Shaping a helical minibinder against a phosphotyrosine phosphatase domain

The starting design was a minibinder of 74 residues, with two helices and an abundance of arginine. It had no settled way of sitting on its target, a bacterial phosphotyrosine protein phosphatase I domain-containing protein. All structures and outcomes described here were computed, and none was measured.

Target sequence: MMILFVCQSNVGRSQVAHGFFQSMSKHESMTAGTEVEQIMAEYPAPTRMVKDDPRHRNSIPYMKGQGIDISENLRDQLTQEMVVEVDRVIVMADRETWPDYLRSADNVTAWDMTDPVGRDAEFAGQIFDEIKSRVEKLVAEIG

Starting binder sequence: QSDADREAERREKLQNYMREFLQLMRQFRRFLRKYRSGDAPRTPEGRRRYRRVFRRLRRRLRQFMREFRRFLRQ

Predicted complex (target, then binder):
């Protein structure tokens, strides 16, 4: 099975979900963000690596505490092709940022996860803890 | 802005393109190792899944090459 985890910036929620899913499952996952190109145009970064996003600091140390290194994972802009190519899409982005092809797709589940960008480490950690719990349930569901 | 400053900025951008390229290659190698070491090659479903991964990586490489060529023309 192939799962696509989607958030807005592709540095937090989707990367955390992917890191846990890959550590817990023999199935495959990938990541994308609904606003990666928009955000990178507004806040330039030297590379597409998570560690080079100047706006987000909490996901890397959180995952390091879990024994998982996401720092060099690449950010990727969501496209229609990505949605069509996977078995399930799990979206943690604000509904306003969803492109039309995501809104109309029949393989999409939304996880209502508050955006941790700009929040302190304790708040962001609570969001990431909930994502971990949902990934555990997902992995149990699909086997 | 001096000529030396412009050269340093261009070299830094080139280094960043090279770091990104190397990360793409590491991801490609990681997927190849996982494919070769698992049961995926033995089933049609597994082979289809890994072909999807290869297509996505190839698309990202093509996008990277377009951006890099644009940078080189500057």
């Amino acid at each position: 099975m192939m799962i696509l985890f989607v958030c807005q910036s592709n540095v937090g929620r989707s990367q955390v979900a992917h890191g846990f899913f890959q550590s817990m499952s023999k199935h495959e996952s990938m990541t994308a963000g609904t606003e990666v190109e928009q955000i990178m145009a507004e806040y330039p970064a030297p590379t597409r690596m998570v560690k080079d996003d100047p706006r987000h600091r909490n996901s890397i140390p959180y995952m390091k505490g879990q024994g998982i290194d996401i720092s060099e994972n690449l950010r990727d802009q969501l496209t229609q092709e990505m949605v069509v190519e996977v078995d399930r899409v799990i979206v943690m982005a604000d509904r306003e940022t969803w492109p039309d092809y995501l809104r109309s797709a029949d393989n999409v589940t939304a996880w209502d996860m508050t955006d941790p960008v700009g929040r302190d480490a304790e708040f962001a950690g609570q969001i990431f803890d909930e994502i971990k719990s949902r990934v555990e349930k997902l992995v149990a569901e699909i086997g | 802005q001096s000529d030396a400053d412009r050269e340093a900025e261009r070299r830094e951008k080139l280094q960043n393109y090279m770091r990104e390229f190397l990360q793409l290659m590491r991801q490609f190698r990681r997927f190849l190792r996982k494919y070769r070491s698992g049961d995926a090659p033995r089933t049609p479903e597994g082979r289809r899944r890994y072909r999807r991964v290869f297509r996505r990586l190839r698309r990202r490489l093509r996008q990277f090459m377009r951006e890099f060529r644009r940078f080189l023309r500057q």

The binder bearing Gln63→Asp was predicted to engage the target about as tightly as the running best, at this point the starting design. The mutation put a short acid in place of a neutral amide on the second helix. Neither version could be placed reliably on the target, and the mutation was not kept.

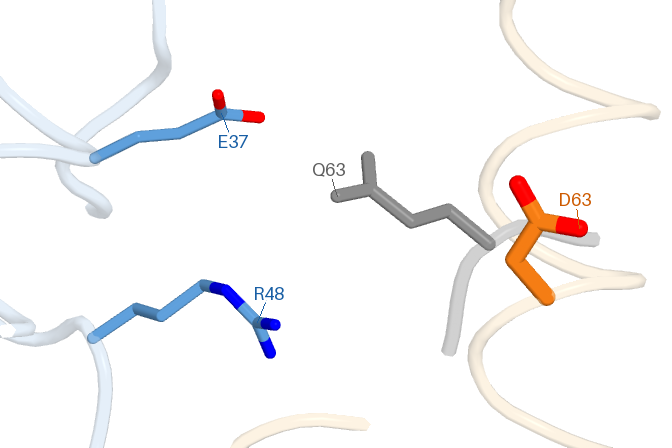
Binder Gln63→Asp is shown with the old side chain in gray, the new one in orange, and target Glu37 and Arg48 in blue. These views use one predicted model apiece and draw its polar contacts as dashes; the description keeps to bonds found in a majority of the models.

Scoring Glu20→Asn suggested poorer binding to the target. This position on the first helix lost its negative charge and some of its reach. Either loss might have mattered, but the binder's placement was uncertain before and after, so no contact could be blamed. Glutamate stayed.

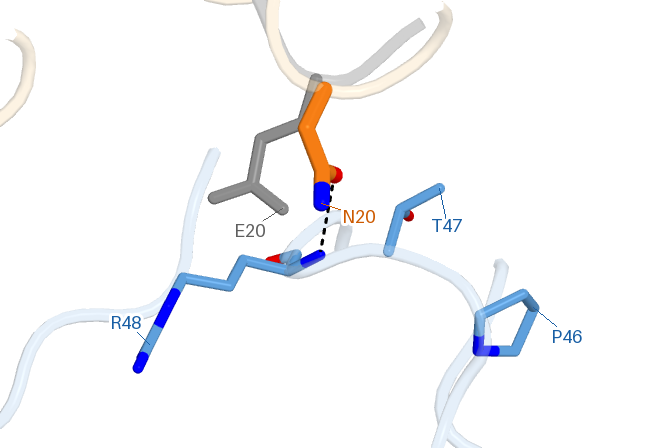
Binder Glu20→Asn is shown with target Pro46, Thr47 and Arg48.

With Glu20→Met on the binder, predicted binding went down relative to the running best. Methionine offered a long, flexible side chain without a charge, which suggested that length alone could not stand in for glutamate. The complex remained ill defined, and the mutation was dropped.

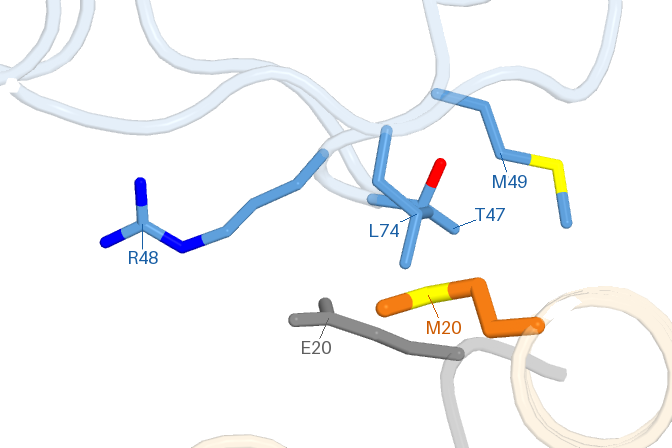
Binder Glu20→Met is shown with target Thr47, Arg48, Met49 and Leu74.

The binder was next changed by Arg52→Glu, with essentially no net effect on computed binding. Reversing this charge on the second helix left the binder without a definite position on the target, and the starting design remained the running best.

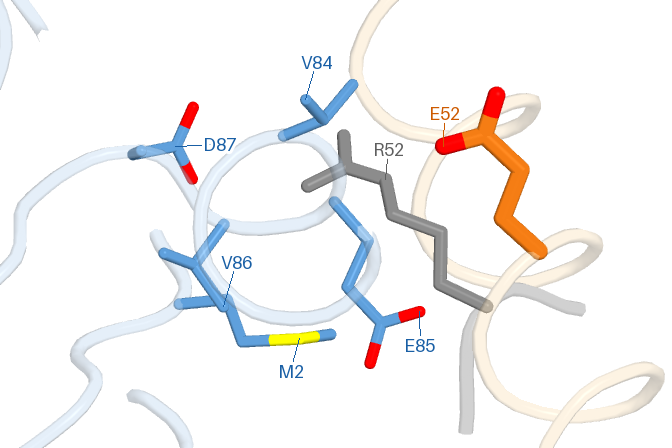
Binder Arg52→Glu is shown with target Met2, Val84, Glu85, Val86 and Asp87.

The binder with Arg52→His was expected to bind about as avidly as the running best. Histidine is shorter than arginine and mostly uncharged, though still polar. Like glutamate, it produced no dependable arrangement of the two proteins and was not adopted. The arginine seemed to supply little that other polar residues could not.

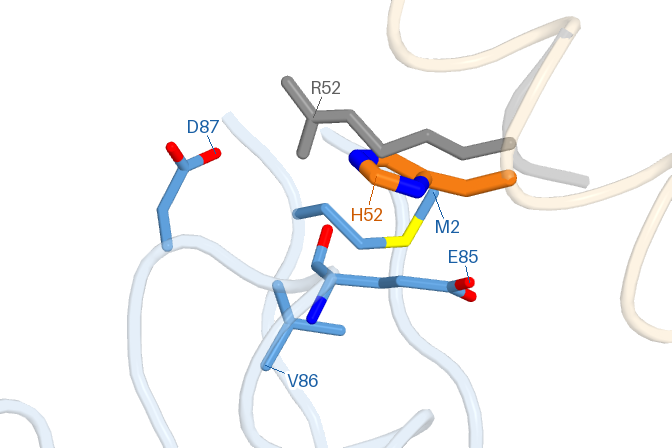
Binder Arg52→His is shown with target Met2, Glu85, Val86 and Asp87.

The design bearing Glu20→Phe was predicted to engage the target less tightly than the running best. A bulky aromatic ring evidently did not make up for the lost carboxylate, although the modelled complex was too uncertain to show why. The mutation was set aside.

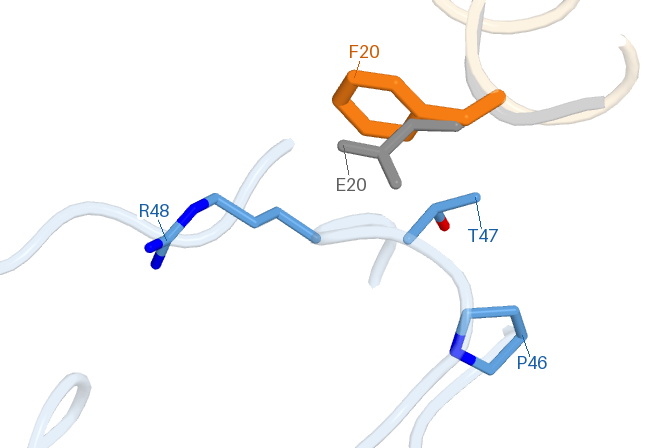
Binder Glu20→Phe is shown with target Pro46, Thr47 and Arg48, the old binder superimposed on the new pose.

Evaluation of Glu20→Asp predicted poorer binding, and this mutation was also dropped. There were again no trustworthy contacts to examine, but the series was informative. Aspartate kept the charge while shortening the side chain by one methylene group. Taken with asparagine, methionine and phenylalanine, it suggested that binder position 20 needed both an acid and the reach of glutamate.

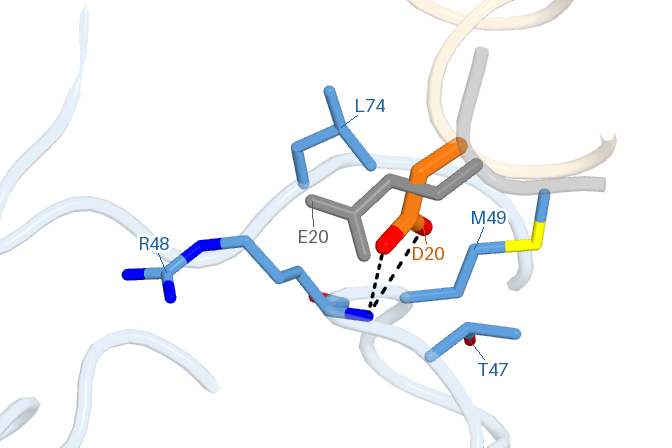
Binder Glu20→Asp is shown with target Thr47, Arg48, Met49 and Leu74.

Lys34→Leu on the binder sent predicted binding down against the running best. A positive charge on the first helix gave way to a branched hydrocarbon. A favorable electrostatic interaction may have been lost, though neither design sat definitely enough to identify one. Lysine was retained.

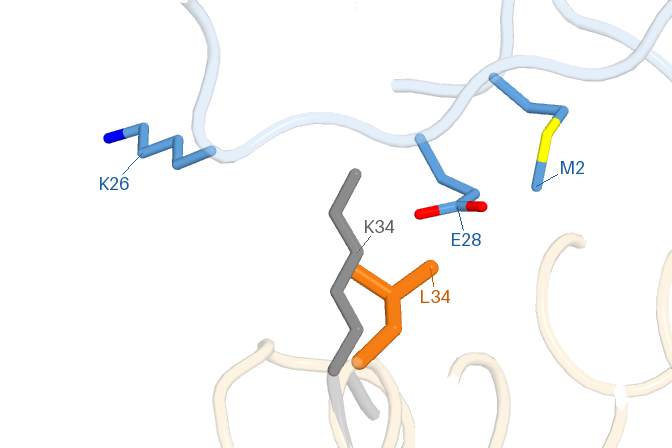
Binder Lys34→Leu is shown with target Met2, Lys26 and Glu28, the old binder overlaid on the new pose.

The binder was changed by Glu67→Met, and what followed was an impairment of computed binding. The mutation removed an acid late in the second helix while roughly preserving its size. That pointed to a role for the carboxylate, but the uncertain placement revealed no partner, and the mutation was discarded.

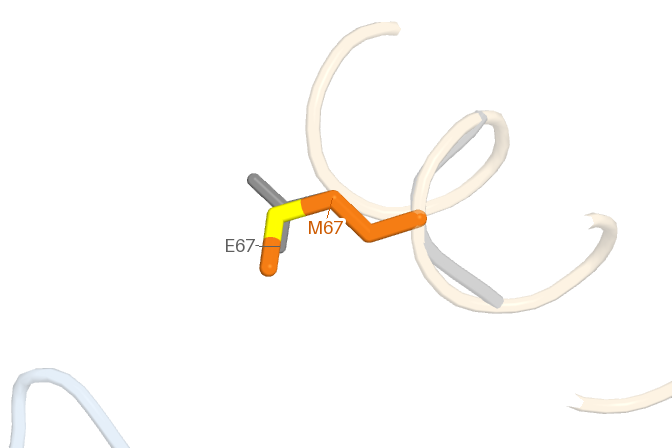
Binder Glu67→Met is shown with the old binder superimposed on the new pose and no target residue near enough to draw.

The binder with Arg59→Met was expected to bind about as avidly as the running best. This position on the second helix appeared to tolerate losing its charge, at least while the binder's orientation was unresolved. The starting design stayed in place.

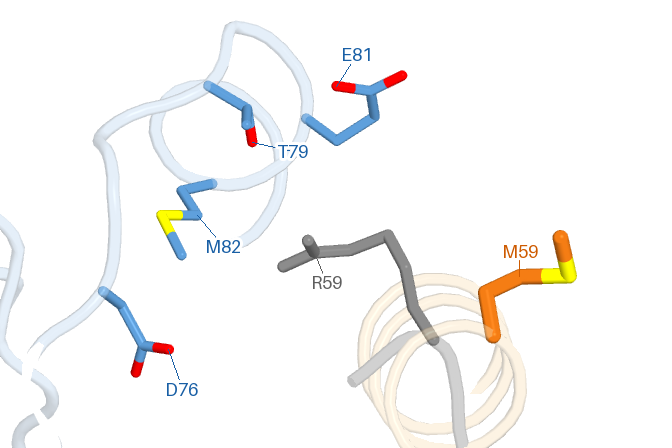
Binder Arg59→Met is shown with target Asp76, Thr79, Glu81 and Met82.

The binder bearing Arg52→Ala was predicted to engage the target more tightly than the running best, and it took over that role. The binder now had a defined position, in which its Ala52 just grazed target Glu85. So slight a contact could hardly explain the gain. Nor could loss of positive charge alone, since glutamate and histidine had changed little. More plausibly, a sizeable polar side chain here had hindered the helix from settling against the target.

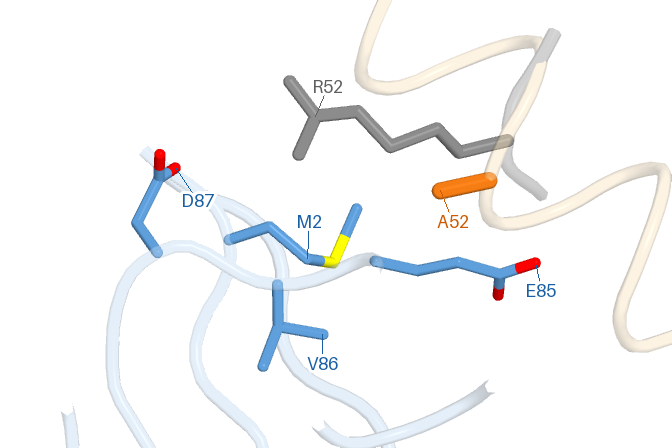
Binder Arg52→Ala is shown with target Met2, Glu85, Val86 and Asp87.

Scoring Gln23→Glu + Arg48→Asn on the Ala52 design suggested far poorer binding. Binder Gln23, on the first helix, had rested against target Met49, Glu72 and Leu74 and formed a hydrogen bond to the Glu72 backbone. Binder Arg48, on the second helix, had only brushed target Asp87. With both mutated, the complex lost its defined arrangement. Glutamate lacks the amide hydrogen donor of glutamine and would bring a like charge toward target Glu72, making it a plausible culprit, but the mutations were not tested apart. Neither was kept.

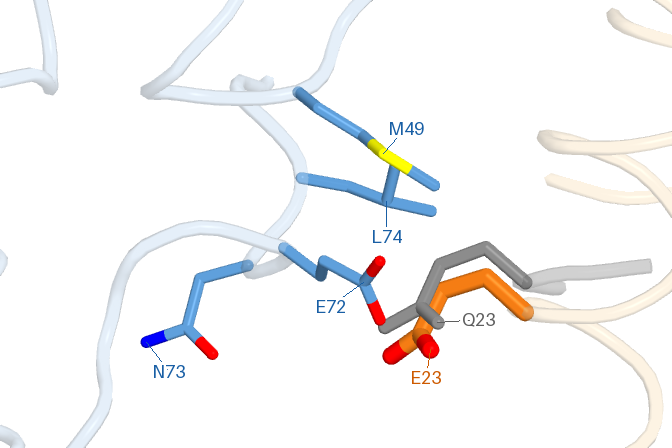
Binder Gln23→Glu is shown with target Met49, Glu72, Asn73 and Leu74.

With Ala52→Leu on the binder, predicted binding went up, and this design became the running best. Where alanine had scarcely reached target Glu85, leucine lay against both that residue and target Met2. Elsewhere, binder Arg19 met target Met49, binder Val53 met target Met30, and binder Arg48 gained a hydrogen bond to the backbone of target Glu85, while binder Asn16 parted from target Thr47. Small size was therefore not the requirement at position 52. The whole series fitted a preference for a nonpolar side chain, with leucine long enough to reach the methionine on the target's strand.

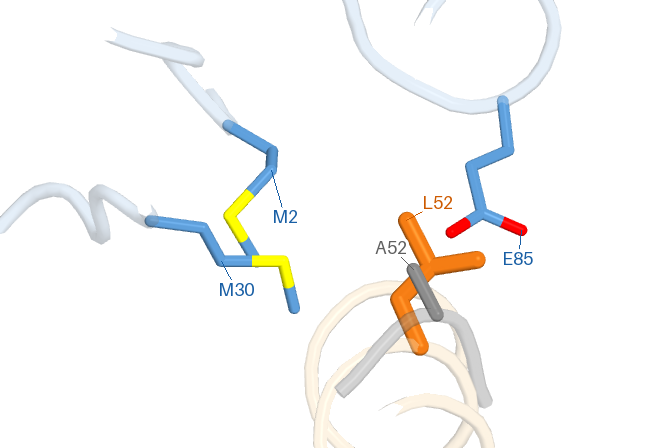
Binder Ala52→Leu is shown with target Met2, Met30 and Glu85.

The Leu52 binder was changed by Arg60→Asn + Gln63→Tyr, and computed binding was impaired. On the second helix, binder Arg60 had lain against target Leu74 and Asp76 and formed a salt bridge with the latter. Asparagine replaced these contacts with hydrogen bonds to target Arg48 and Asp76. Binder Tyr63 leaned on target Arg48, which glutamine had only skimmed, but the salt bridge from binder Glu67 to that arginine vanished. So did the contacts of binder Arg19 and Val53 with target Met49 and Met30. The new interactions apparently did not repay the lost ion pairs and packing, though neither mutation could be singled out. Both were dropped.

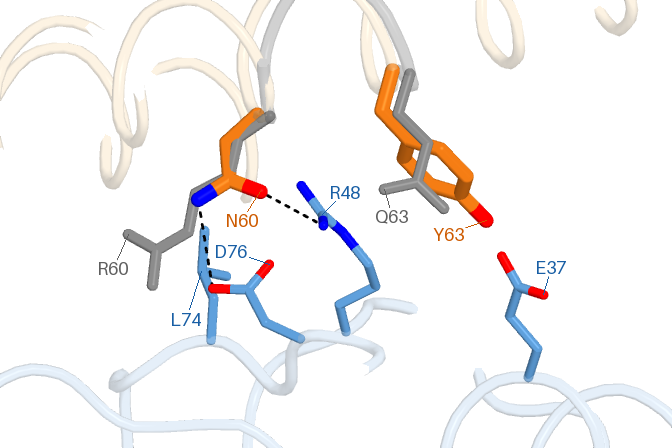
Binder Arg60→Asn + Gln63→Tyr is shown with target Glu37, Arg48, Leu74 and Asp76.

The binder with Arg48→Ile + Arg56→His was expected to bind far less avidly than the running best. Binder Arg48 had bonded to the backbone of target Glu85 and paired with target Asp87, whereas isoleucine found no lasting partner. Binder Arg56, also on the second helix, had lain across target Met30 and Met82, with a hydrogen bond to the Thr31 backbone and a salt bridge to Asp76. Histidine kept only the Met30 contact, and binder Arg19 and Val53 again lost their methionine partners. Arginine probably suited this surface because its long stem could cover nonpolar groups while its tip reached acids and backbone oxygens. The cost could not be divided between the mutations, and neither was carried forward.

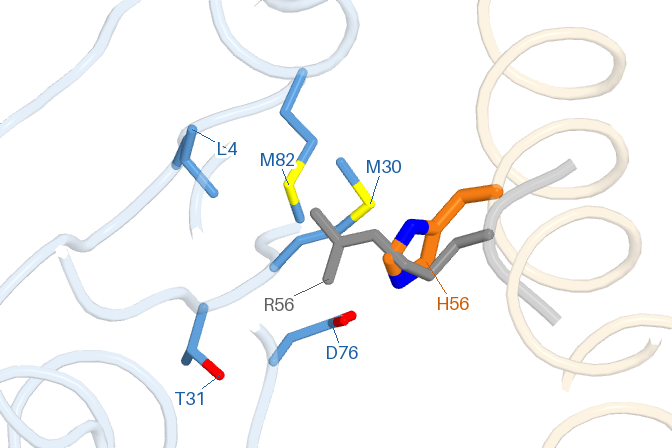
Binder Arg56→His is shown with target Leu4, Met30, Thr31, Asp76 and Met82.

The binder bearing Arg60→Pro was predicted to engage the target far less tightly than the running best. Proline gave up the contacts with target Leu74 and Asp76 and made only glancing contact with target Arg48. The first helix also changed partners. Binder Asn16 met target Thr47 and binder Phe31 met target Met2 and Glu28, while binder Arg19 left target Met49, its salt bridge with Asp52 and the like charge of Lys51. Proline cannot donate a helical backbone hydrogen bond, so distortion of the helix may have compounded the loss of arginine. The mutation was rejected.

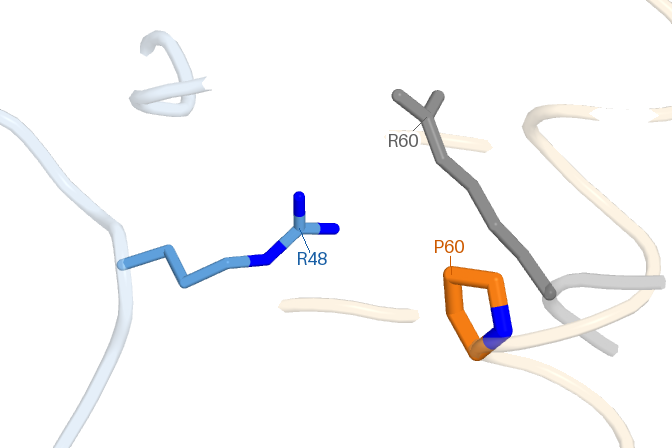
Binder Arg60→Pro is shown with target Arg48, the old binder overlaid on the new pose.

Scoring Glu12→Arg + Gln63→Leu suggested better binding, and the pair was carried into the running best. Binder position 12, on the first helix, had no persistent contact with the target before or after. Binder Leu63 had none either, losing the faint touch of glutamine on target Arg48. The gains appeared elsewhere, as binder Arg56 packed against target Asp76 and binder Arg59 against target Met82. The mutated residues' own contacts thus did not explain the result. Added positive charge might have suited the largely acidic site, and leucine might have steadied its helix, but neither was tested alone.

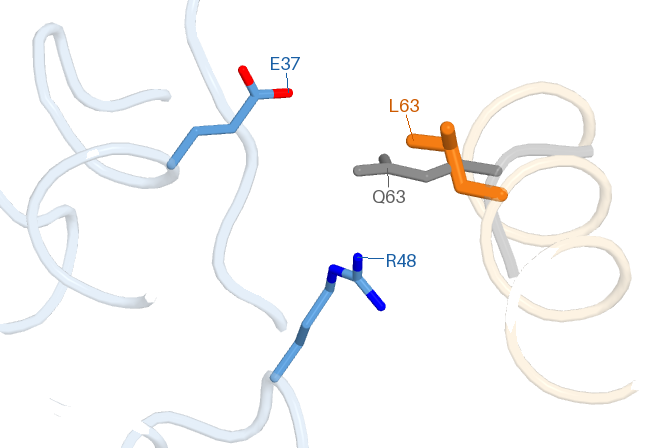
Binder Gln63→Leu is shown with target Glu37 and Arg48.

This design was the best overall. It differed from the start by Glu12→Arg + Arg52→Leu + Gln63→Leu, had a confidently modelled interface, and was predicted to bind far better.

Final binder sequence: QSDADREAERRRKLQNYMREFLQLMRQFRRFLRKYRSGDAPRTPEGRRRYRLVFRRLRRRLRLFMREFRRFLRQ

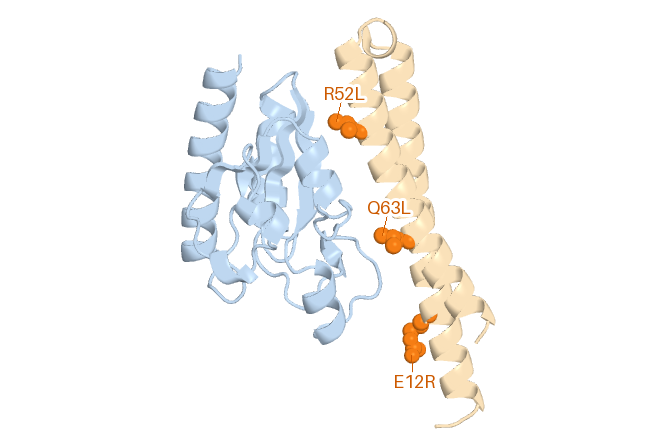
The whole final complex is shown with the target in pale blue, the binder in pale orange, and the side chains that differ from the start as orange spheres.

The predictions favored a binder that combined nonpolar packing with long charged side chains. On the second helix, they favored a nonpolar residue at position 52, best of those tried a leucine against target Met2 and Glu85. Around it, binder Arg48 paired with target Asp87, binder Arg55 with target Glu85, and binder Arg56 and Arg60 with target Asp76, these last two also covering target Met30, Met82 and Leu74. On the first helix, binder Gln23 supplied a neutral amide to the backbone of target Glu72, while binder Arg19, Arg26 and Lys34 paired with target Asp52, Glu72 and Glu28, respectively.

Positive charge was not favored everywhere. Target Arg48 formed salt bridges with binder Glu20 and Glu67 in the final model, a likely reason that replacing either had lowered predicted binding. The predictions favored keeping both glutamates, and argued against even shortening Glu20. They also disfavored a large polar residue at binder position 52, leucine in place of Lys34, proline at position 60, and the paired mutations that removed Gln23 or the arginines at 48, 56 and 60.